# Side-chain swaps in a minibinder against a HicB-like antitoxin

The target is a bacterial protein containing a HicB-like antitoxin domain, named for its kinship with toxin-antitoxin systems.

Target sequence: MKQFNLPIIIEQDKDGYFVSCPQLSGCYSQGESYEEAVENIKDAITLHLQDKIANKEELTDYKPVSISTVNIVLGK

The site spans a helical face (including N40, D43, L47, H48, Q50 and D51), strands bearing E11, F18, Y28 and Q30, and loops carrying D13 and D15. The binder, 92 residues long, meets it with the first two of its helices.

Starting binder: SEEEKERRERILKQLKRLEKRLKKIKRRVRNGRDISELVKLFRRLQTMRRSFRELVRMVGDPDAARELEKELEEVDEIIDEIKEKMEEARNQ

A model of the two together, with the target as the first chain:
């Protein structure tokens, strides 16, 4: 059994929840609730990982994720 | 084969979800005047475009792929519309 921990980005607006996995190109899902969106992105991630295995691409167990801030100065 | 059938059904389900979301986003772009919202929709559409392409490739059905590429062309048109609205706001 192989376990993966992948980061997701969750956005919400009036149309629901939008979720992406930045480490997998084109891995996106949506739901009307937070829980639904999380389940849907898990399903999408599974499809993408299965596709990588079928194409004999190497999978990592996880990649380090950092959250940071940058200073932006506009105008005077 | 049963595993392949289940995988194909999951791919098609994801494609239907994307199509439904695209329709909602098209409406918001056409009604939208707020640059902050348009930038968000632009980023979301680019992610959805990549998702359409990956799911179409995964399904491997030429007829389904041809029909879904029509959706991709429509997405590209909306992305161009957003770029024009963002350019107009920047130039005023």
């Amino acid at each position: 059994m192989k376990q993966f921990n992948l980061p997701i980005i969750i956005e919400q607006d009036k149309d629901g929840y939008f979720v992406s996995c930045p480490q997998l190109s084109g891995c996106y899902s949506q739901g009307e609730s937070y829980e639904e969106a999380v389940e849907n992105i898990k399903d999408a991630i599974t499809l993408h990982l299965q596709d990588k295995i079928a194409n004999k691409e190497e999978l990592t167990d996880y990649k380090p994720v950092s959250i940071s801030t940058v200073n932006i100065v506009l105008g005077k | 084969s049963e595993e392949e059938k289940e995988r194909r059904e999951r791919i098609l389900k994801q494609l239907k979800r994307l199509e439904k979301r695209l329709k909602k986003i098209k409406r918001r772009v056409r009604n939208g005047r707020d640059i902050s919202e348009l930038v968000k929709l632009f980023r979301r559409l680019q992610t959805m475009r990549r998702s359409f392409r990956e799911l179409v490739r995964m399904v491997g059905d030429p007829d389904a792929a041809r029909e879904l590429e029509k959706e991709l062309e429509e997405v590209d048109e909306i992305i161009d519309e957003i770029k024009e609205k963002m350019e107009e706001a920047r130039n005023q």

All structures and binding effects here are computed, not measured. Every swap is in the binder.

## 1. R17->S, R28->P, R44->Q, L55->M

In the starting binder, R17 hydrogen-bonds to target N40, R28 pairs with target D13 and D15, R44 pairs with target E11 and D13, and L55 grazes target L47.

The predicted effect is negative, and the mutant has no reliable docked structure. Removing arginines from the acidic patch and putting proline in a helix are both plausible causes.

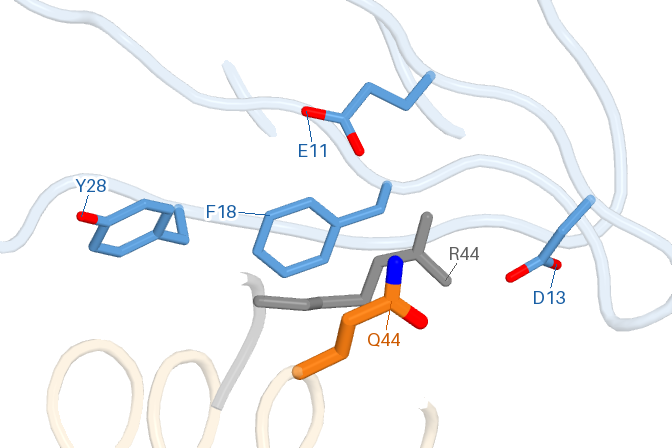
Binder R44->Q with target E11, D13, F18 and Y28; in close-ups, old side chains are gray, new ones orange and target residues blue. The close-ups each come from a single predicted structure, whose polar contacts are dashed; some don't hold up in repeat predictions, and the text doesn't count them.

## 2. I11->L, R21->Y

Binder I11 rests on target L47, and R21 on target Q30, both from helix 1.

Together the swaps have a strongly positive predicted effect, making this the best design so far. L11 keeps the L47 contact, while Y21 reaches target F18 as well as Q30, and binder R10 gains a hydrogen bond to target Q50. An aromatic ring probably suits the exposed strand surface, though neither swap is tested alone.

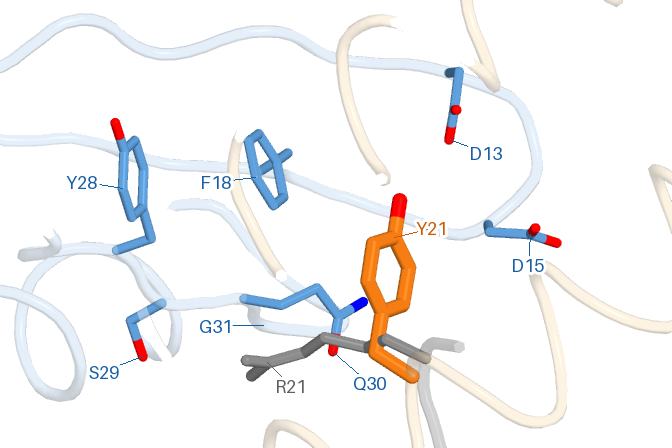
Binder R21->Y among target D13, D15, F18, Y28 and Q30.

## 3. R7->T, R10->N, Y21->E, R43->Y

Binder R7 lies against target Q50, and R10 spans target D43, T46, L47 and Q50. Y21 covers target F18 and Q30; R43 has no stable partner.

The predicted effect is negative. T7 hydrogen-bonds to Q50 and N10 to the D43 backbone, but the D43 salt bridge disappears, and E21 retains only F18. The shorter replacements seem to cover too little surface.

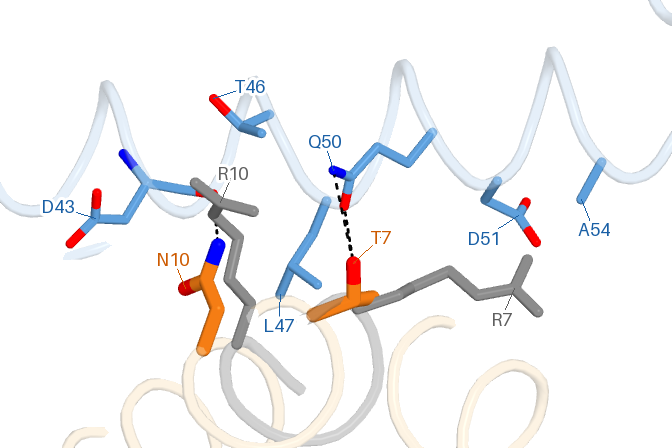
Binder R10->N and R7->T beside target D43, T46, L47 and Q50.

## 4. R17->I, S36->D, S51->A, L55->Y

Binder R17 bonds to target N40 and D43, and S51 to the backbone of target G26. L55 only brushes target L47, while S36 makes no lasting contact.

This mutant becomes the best design so far, with a positive predicted effect. I17 packs against target Q30 and N40, Y55 settles on L47, and binder Q14 gains a hydrogen bond to target S29. A51 sits loosely and D36 stays free. Better packing may outweigh the polar bonds surrendered.

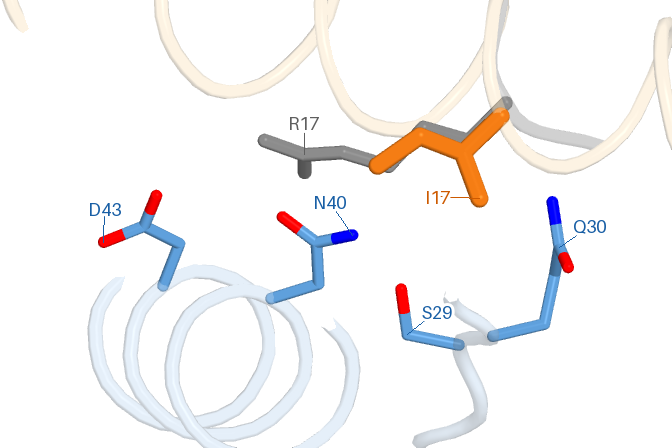
Binder R17->I with target S29, Q30, N40 and D43.

## 5. K5->A, K13->F, K16->N, R50->E

Binder K13 skims target N40 and D43, and R50 hydrogen-bonds to target Y28. Neither K5 nor K16 engages the target.

The predicted effect is positive, so all four swaps carry forward. F13 lies against N40 and D43, E50 merely grazes target G26, and A5 and N16 remain unengaged. The ring's broad contact is a likely contributor, but its share cannot be separated.

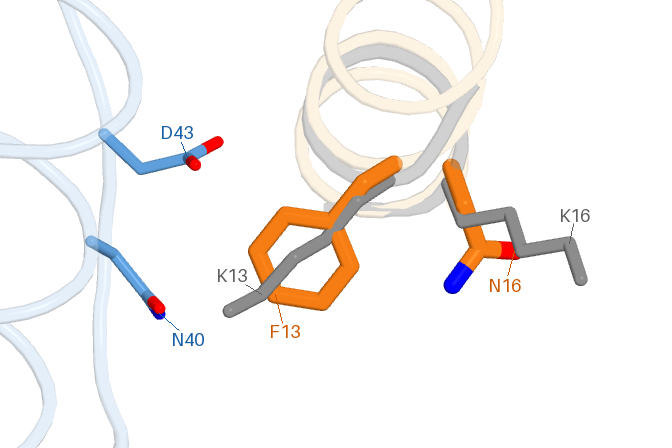
Binder K13->F and K16->N with target N40 and D43.

## 6. E6->D, K40->H, E50->H, R57->Q

Binder E6, K40 and E50 lightly touch target Q50, D13 and G26, respectively. R57 forms a salt bridge with target D51.

The predicted effect is neutral, and the best design so far stands. D6, H40 and H50 hydrogen-bond to target Q50, D13 and S25, but Q57 leaves D51, and binder R10 and R28 lose bonds to Q50 and D13. Gains and losses appear to cancel.

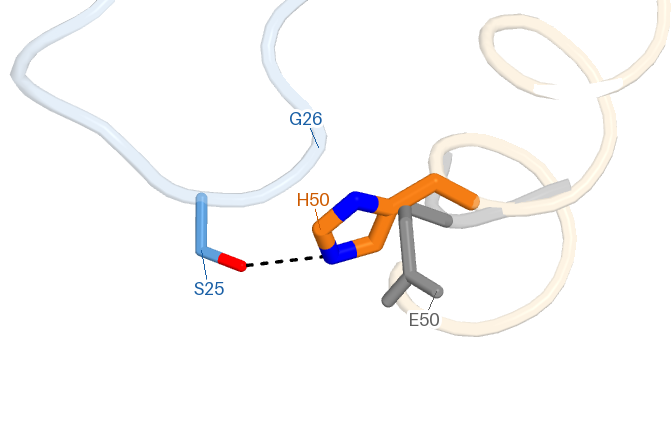
Binder E50->H beside target S25 and G26.

## 7. F13->W, R28->E, R44->E, R57->Q

Binder F13 covers target N40 and D43. R28 and R44 pair with the target's acidic E11, D13 and D15 patch, and R57 with target D51.

A large negative effect is predicted. W13 hydrogen-bonds to N40 and Q57 loses its partner, while E28 and E44 now face D15 and D13. Repulsion between like charges is the likeliest cause, especially as R57->Q also appeared in neutral mutant 6.

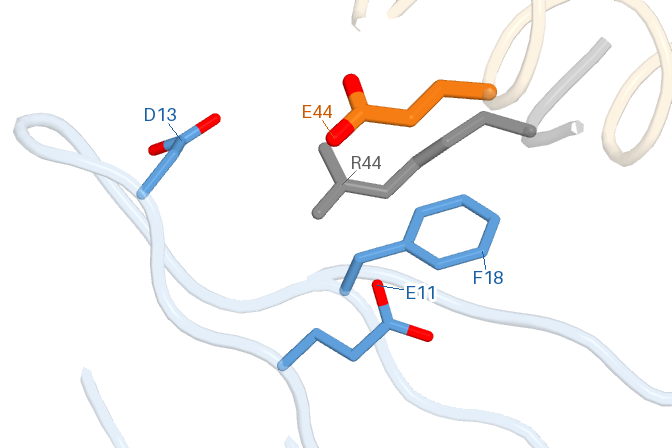
Binder R44->E with target E11, D13 and F18.

## 8. E6->A, R7->L, L18->F, Y55->N

Binder E6 brushes target Q50, against which R7 packs. L18 rests on target Y28, and Y55 on target L47.

Here the predicted effect is strongly negative. L7 touches L47 and Q50 and F18 of the binder stays on Y28, but A6 and N55 have no stable contact. Losing the tyrosine's cover over hydrophobic L47 may matter most.

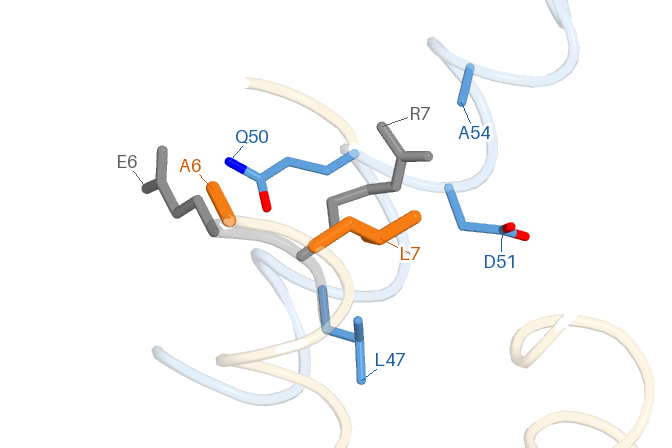
Binder R7->L and E6->A near target L47, Q50, D51 and A54.

## 9. R44->Y, M58->F

Binder R44 pairs with target E11 and D13 while leaning on target F18. M58, further along helix 2, lies across target L47, H48 and D51.

The predicted effect is sharply negative, with no dependable binding geometry. Tyrosine cannot supply arginine's charge, and rigid phenylalanine may fit poorly where methionine bends, but both explanations are conjecture.

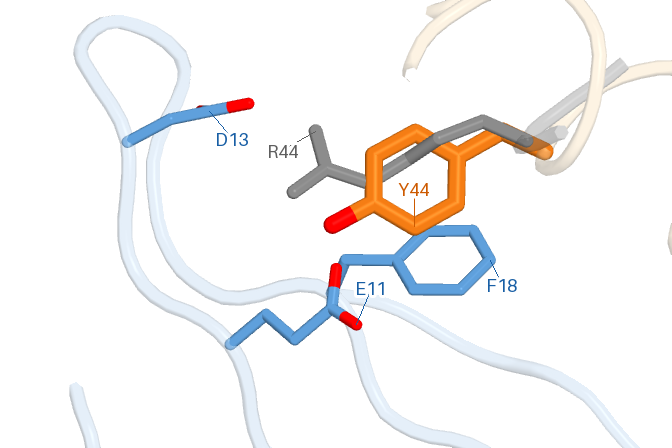
Binder R44->Y, overlaid on the earlier design's pose, with target E11, D13 and F18.

## 10. E54->D, M58->L

On helix 2, binder E54 packs against target H48, and M58 against target L47, H48 and D51.

Although the swaps are conservative, their predicted effect is strongly negative. D54 only skims H48 and the target's S25–G26 loop, and L58 retains just D51. Both positions seem to need length to reach H48.

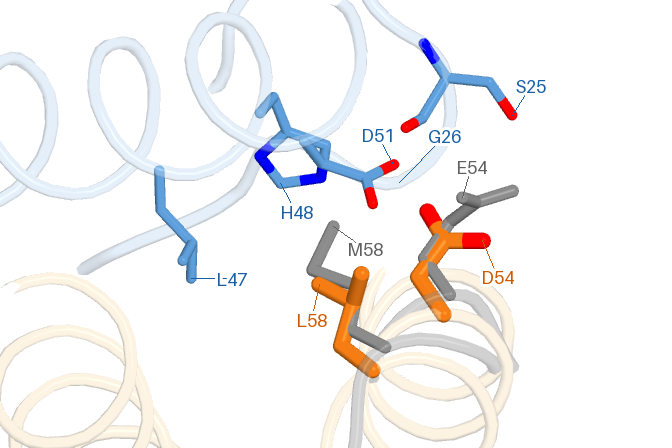
Binder M58->L and E54->D with target S25, G26, L47, H48 and D51.

## 11. L11->F, Y55->K, R57->Q, M58->A

Binder L11, Y55 and M58 all touch target L47. M58 also meets target H48 and D51, the latter being R57's salt-bridge partner.

The prediction is a large negative effect. F11 stays on L47, but K55 only brushes H48, and Q57 and A58 disengage. This end of helix 2 probably loses its hold on the target helix.

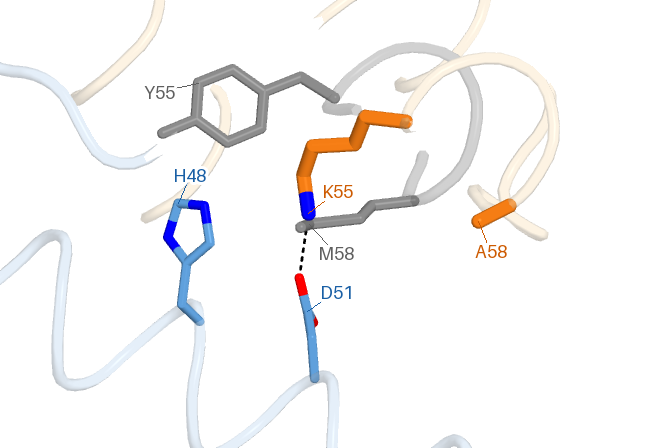
Binder Y55->K and M58->A with target H48 and D51, the old binder overlaid on the new pose.

## 12. R10->L, F13->M, I17->V, L18->K

Binder R10 bonds to target D43 and Q50. F13 packs on target N40 and D43, I17 on target Q30 and N40, and L18 on target Y28.

This combination has a negative predicted effect. L10 still packs but forms neither bond, M13 and V17 make only glancing contact, and binder Q14 loses its hydrogen bond to D43. K18 gains one to the Y28 backbone, apparently too little to compensate.

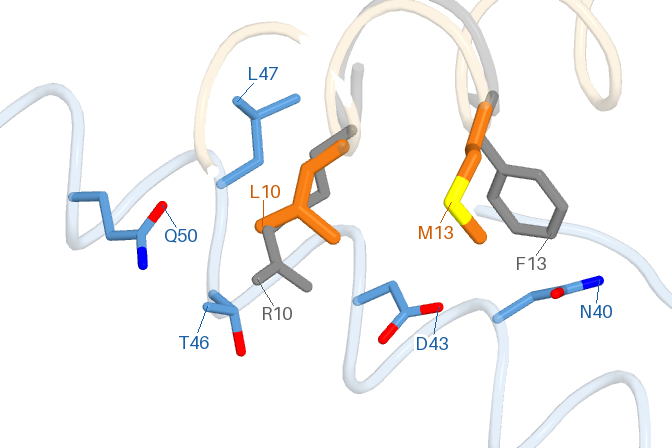
Binder R10->L and F13->M along target N40, D43, T46, L47 and Q50.

## 13. R7->V, R44->E

Binder R7 leans on target Q50, and R44 bridges target E11 and D13 beside target F18.

The predicted effect is heavily negative. V7 scarcely reaches the target. E44 keeps the F18 contact but places its carboxylate near both acids. As in mutant 7, packing at this position seems unable to make up for reversed charge.

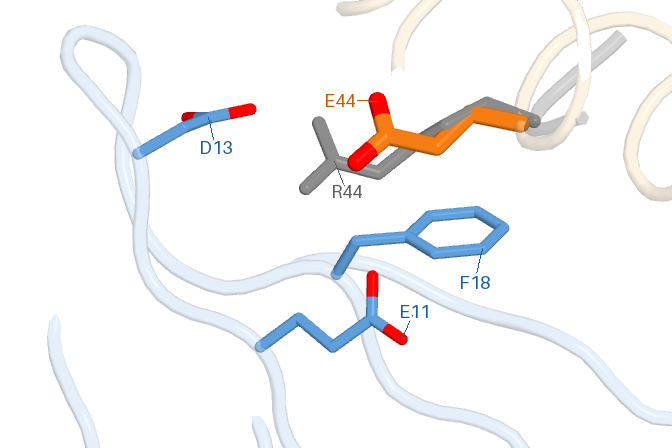
Binder R44->E facing target E11, D13 and F18.

## 14. R10->I, E50->L

Binder R10 lies along target D43, T46 and L47, with a salt bridge to D43 and a hydrogen bond to target Q50. E50 grazes target G26.

A strongly negative predicted effect follows. I10 keeps only packing on D43 and L47, and L50 adds nothing evident. Binder F13 and Q14 also lose contacts with D43, suggesting that the arginine helps seat its neighbors.

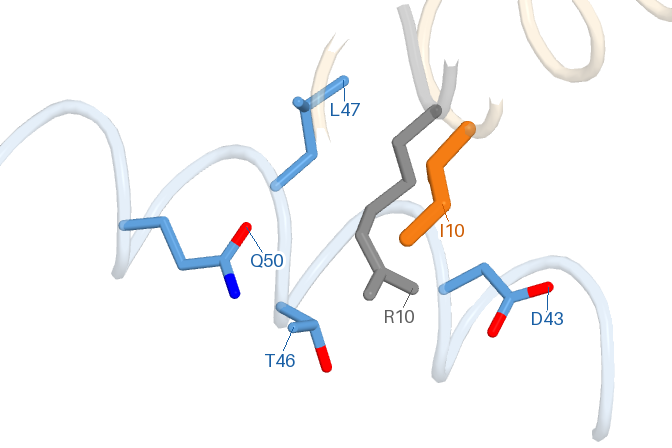
Binder R10->I with target D43, T46, L47 and Q50.

## 15. T47->A, I82->T

Binder T47, in helix 2, rests against target Y28. I82, in helix 3, has no lasting target contact.

The predicted effect is positive, giving a new best design so far. A47 touches target F18 and Y28, while T82 stays unengaged. Binder E50 now packs on Y28, and Y21 and K24 bond to target D13 and E32, though R28 releases D13. The smaller alanine may let the helix settle closer, but an indirect contribution from T82 remains possible.

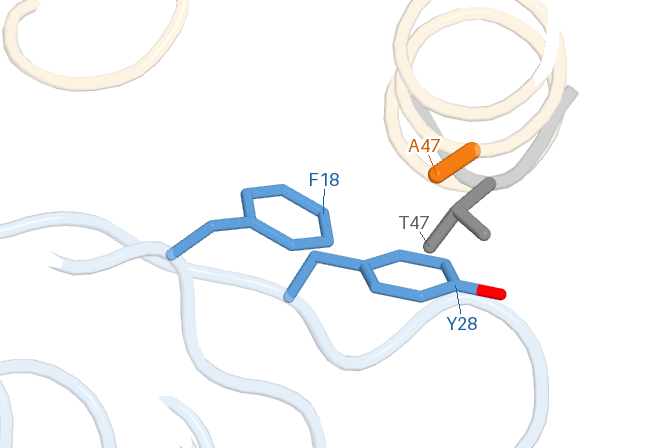
Binder T47->A against target F18 and Y28.

## 16. R10->L, R28->K

Binder R10 still bonds to target D43 and Q50. R28 packs along target K14 and D15, forming a salt bridge with D15.

For this pair the predicted effect is negative. K28 preserves the salt bridge without the packing. L10 touches D43 and L47 but loses the polar bonds, and binder Q14 again releases D43. A nonpolar residue seems a poor match for this polar stretch.

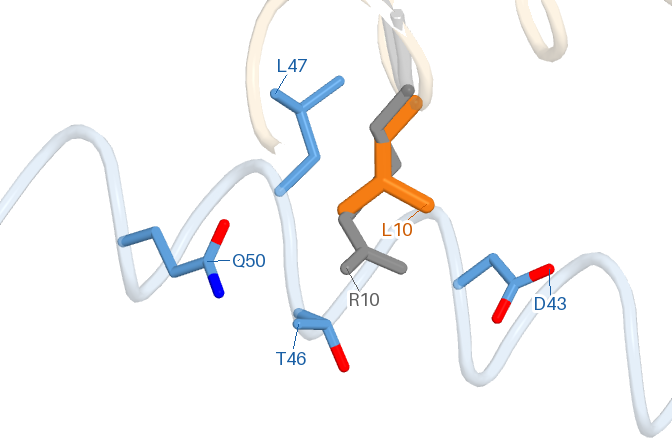
Binder R10->L beside target D43, T46, L47 and Q50.

## 17. E37->K, A47->V

Binder E37 lightly touches target K14, and A47 sits against target F18 and Y28.

The mutant's predicted effect is strongly negative. K37 brushes target D13, and V47 leaves the aromatic pair to skim target S25 and G26. Binder R44 loses its D13 salt bridge, and E50 its hold on Y28. Valine's bulk may displace helix 2, although the similarly sized threonine was accommodated earlier and the charge reversal could contribute.

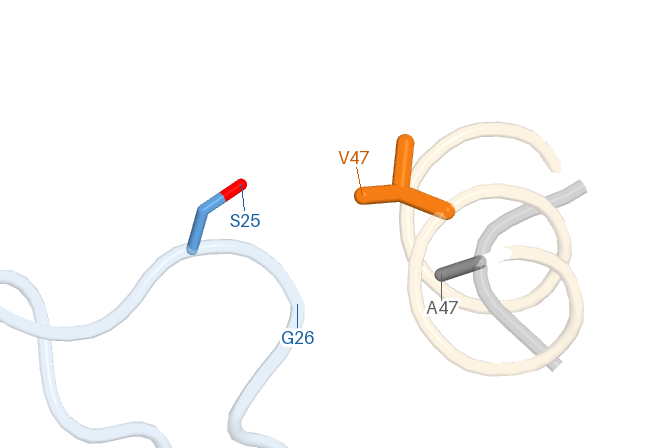
Binder A47->V with target S25 and G26, the old binder overlaid on the new pose.

## The resulting design and what the target favors

The overall best is mutant 15, which accumulates the swaps of mutants 2, 4, 5 and 15. Its interface is modelled with confidence, and its predicted binding is far better than the starting binder's.

Final binder: SEEEAERRERLLFQLNILEKYLKKIKRRVRNGRDIDELVKLFRRLQAMREAFREYVRMVGDPDAARELEKELEEVDEIIDETKEKMEEARNQ

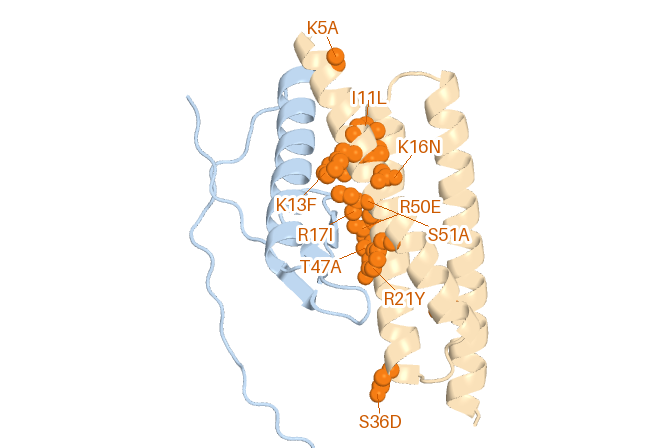
The final complex, with the target pale blue, the binder pale orange and side chains that differ from the start as orange spheres.

The predictions favor long, positively charged side chains opposite the target's acids: binder R44 at E11 and D13, R28 at D15, and R10 at D43, where it also bonds to Q50. They favor hydrophobic cover of target L47 by binder L11, Y55 and M58, with M58 and E54 long enough to reach target H48. Along helix 1, the preferred designs place F13 on target D43, I17 on target Q30 and N40, and Y21 on target F18 and Q30. Binder position 47, facing target F18 and Y28, appears best kept small.

Since the swaps came in groups, each preference is an inference. The predictions disfavor acids at binder positions 28 and 44, uncharged replacements for R10 or R44, shorter side chains at 54, 55 and 58, and valine at 47.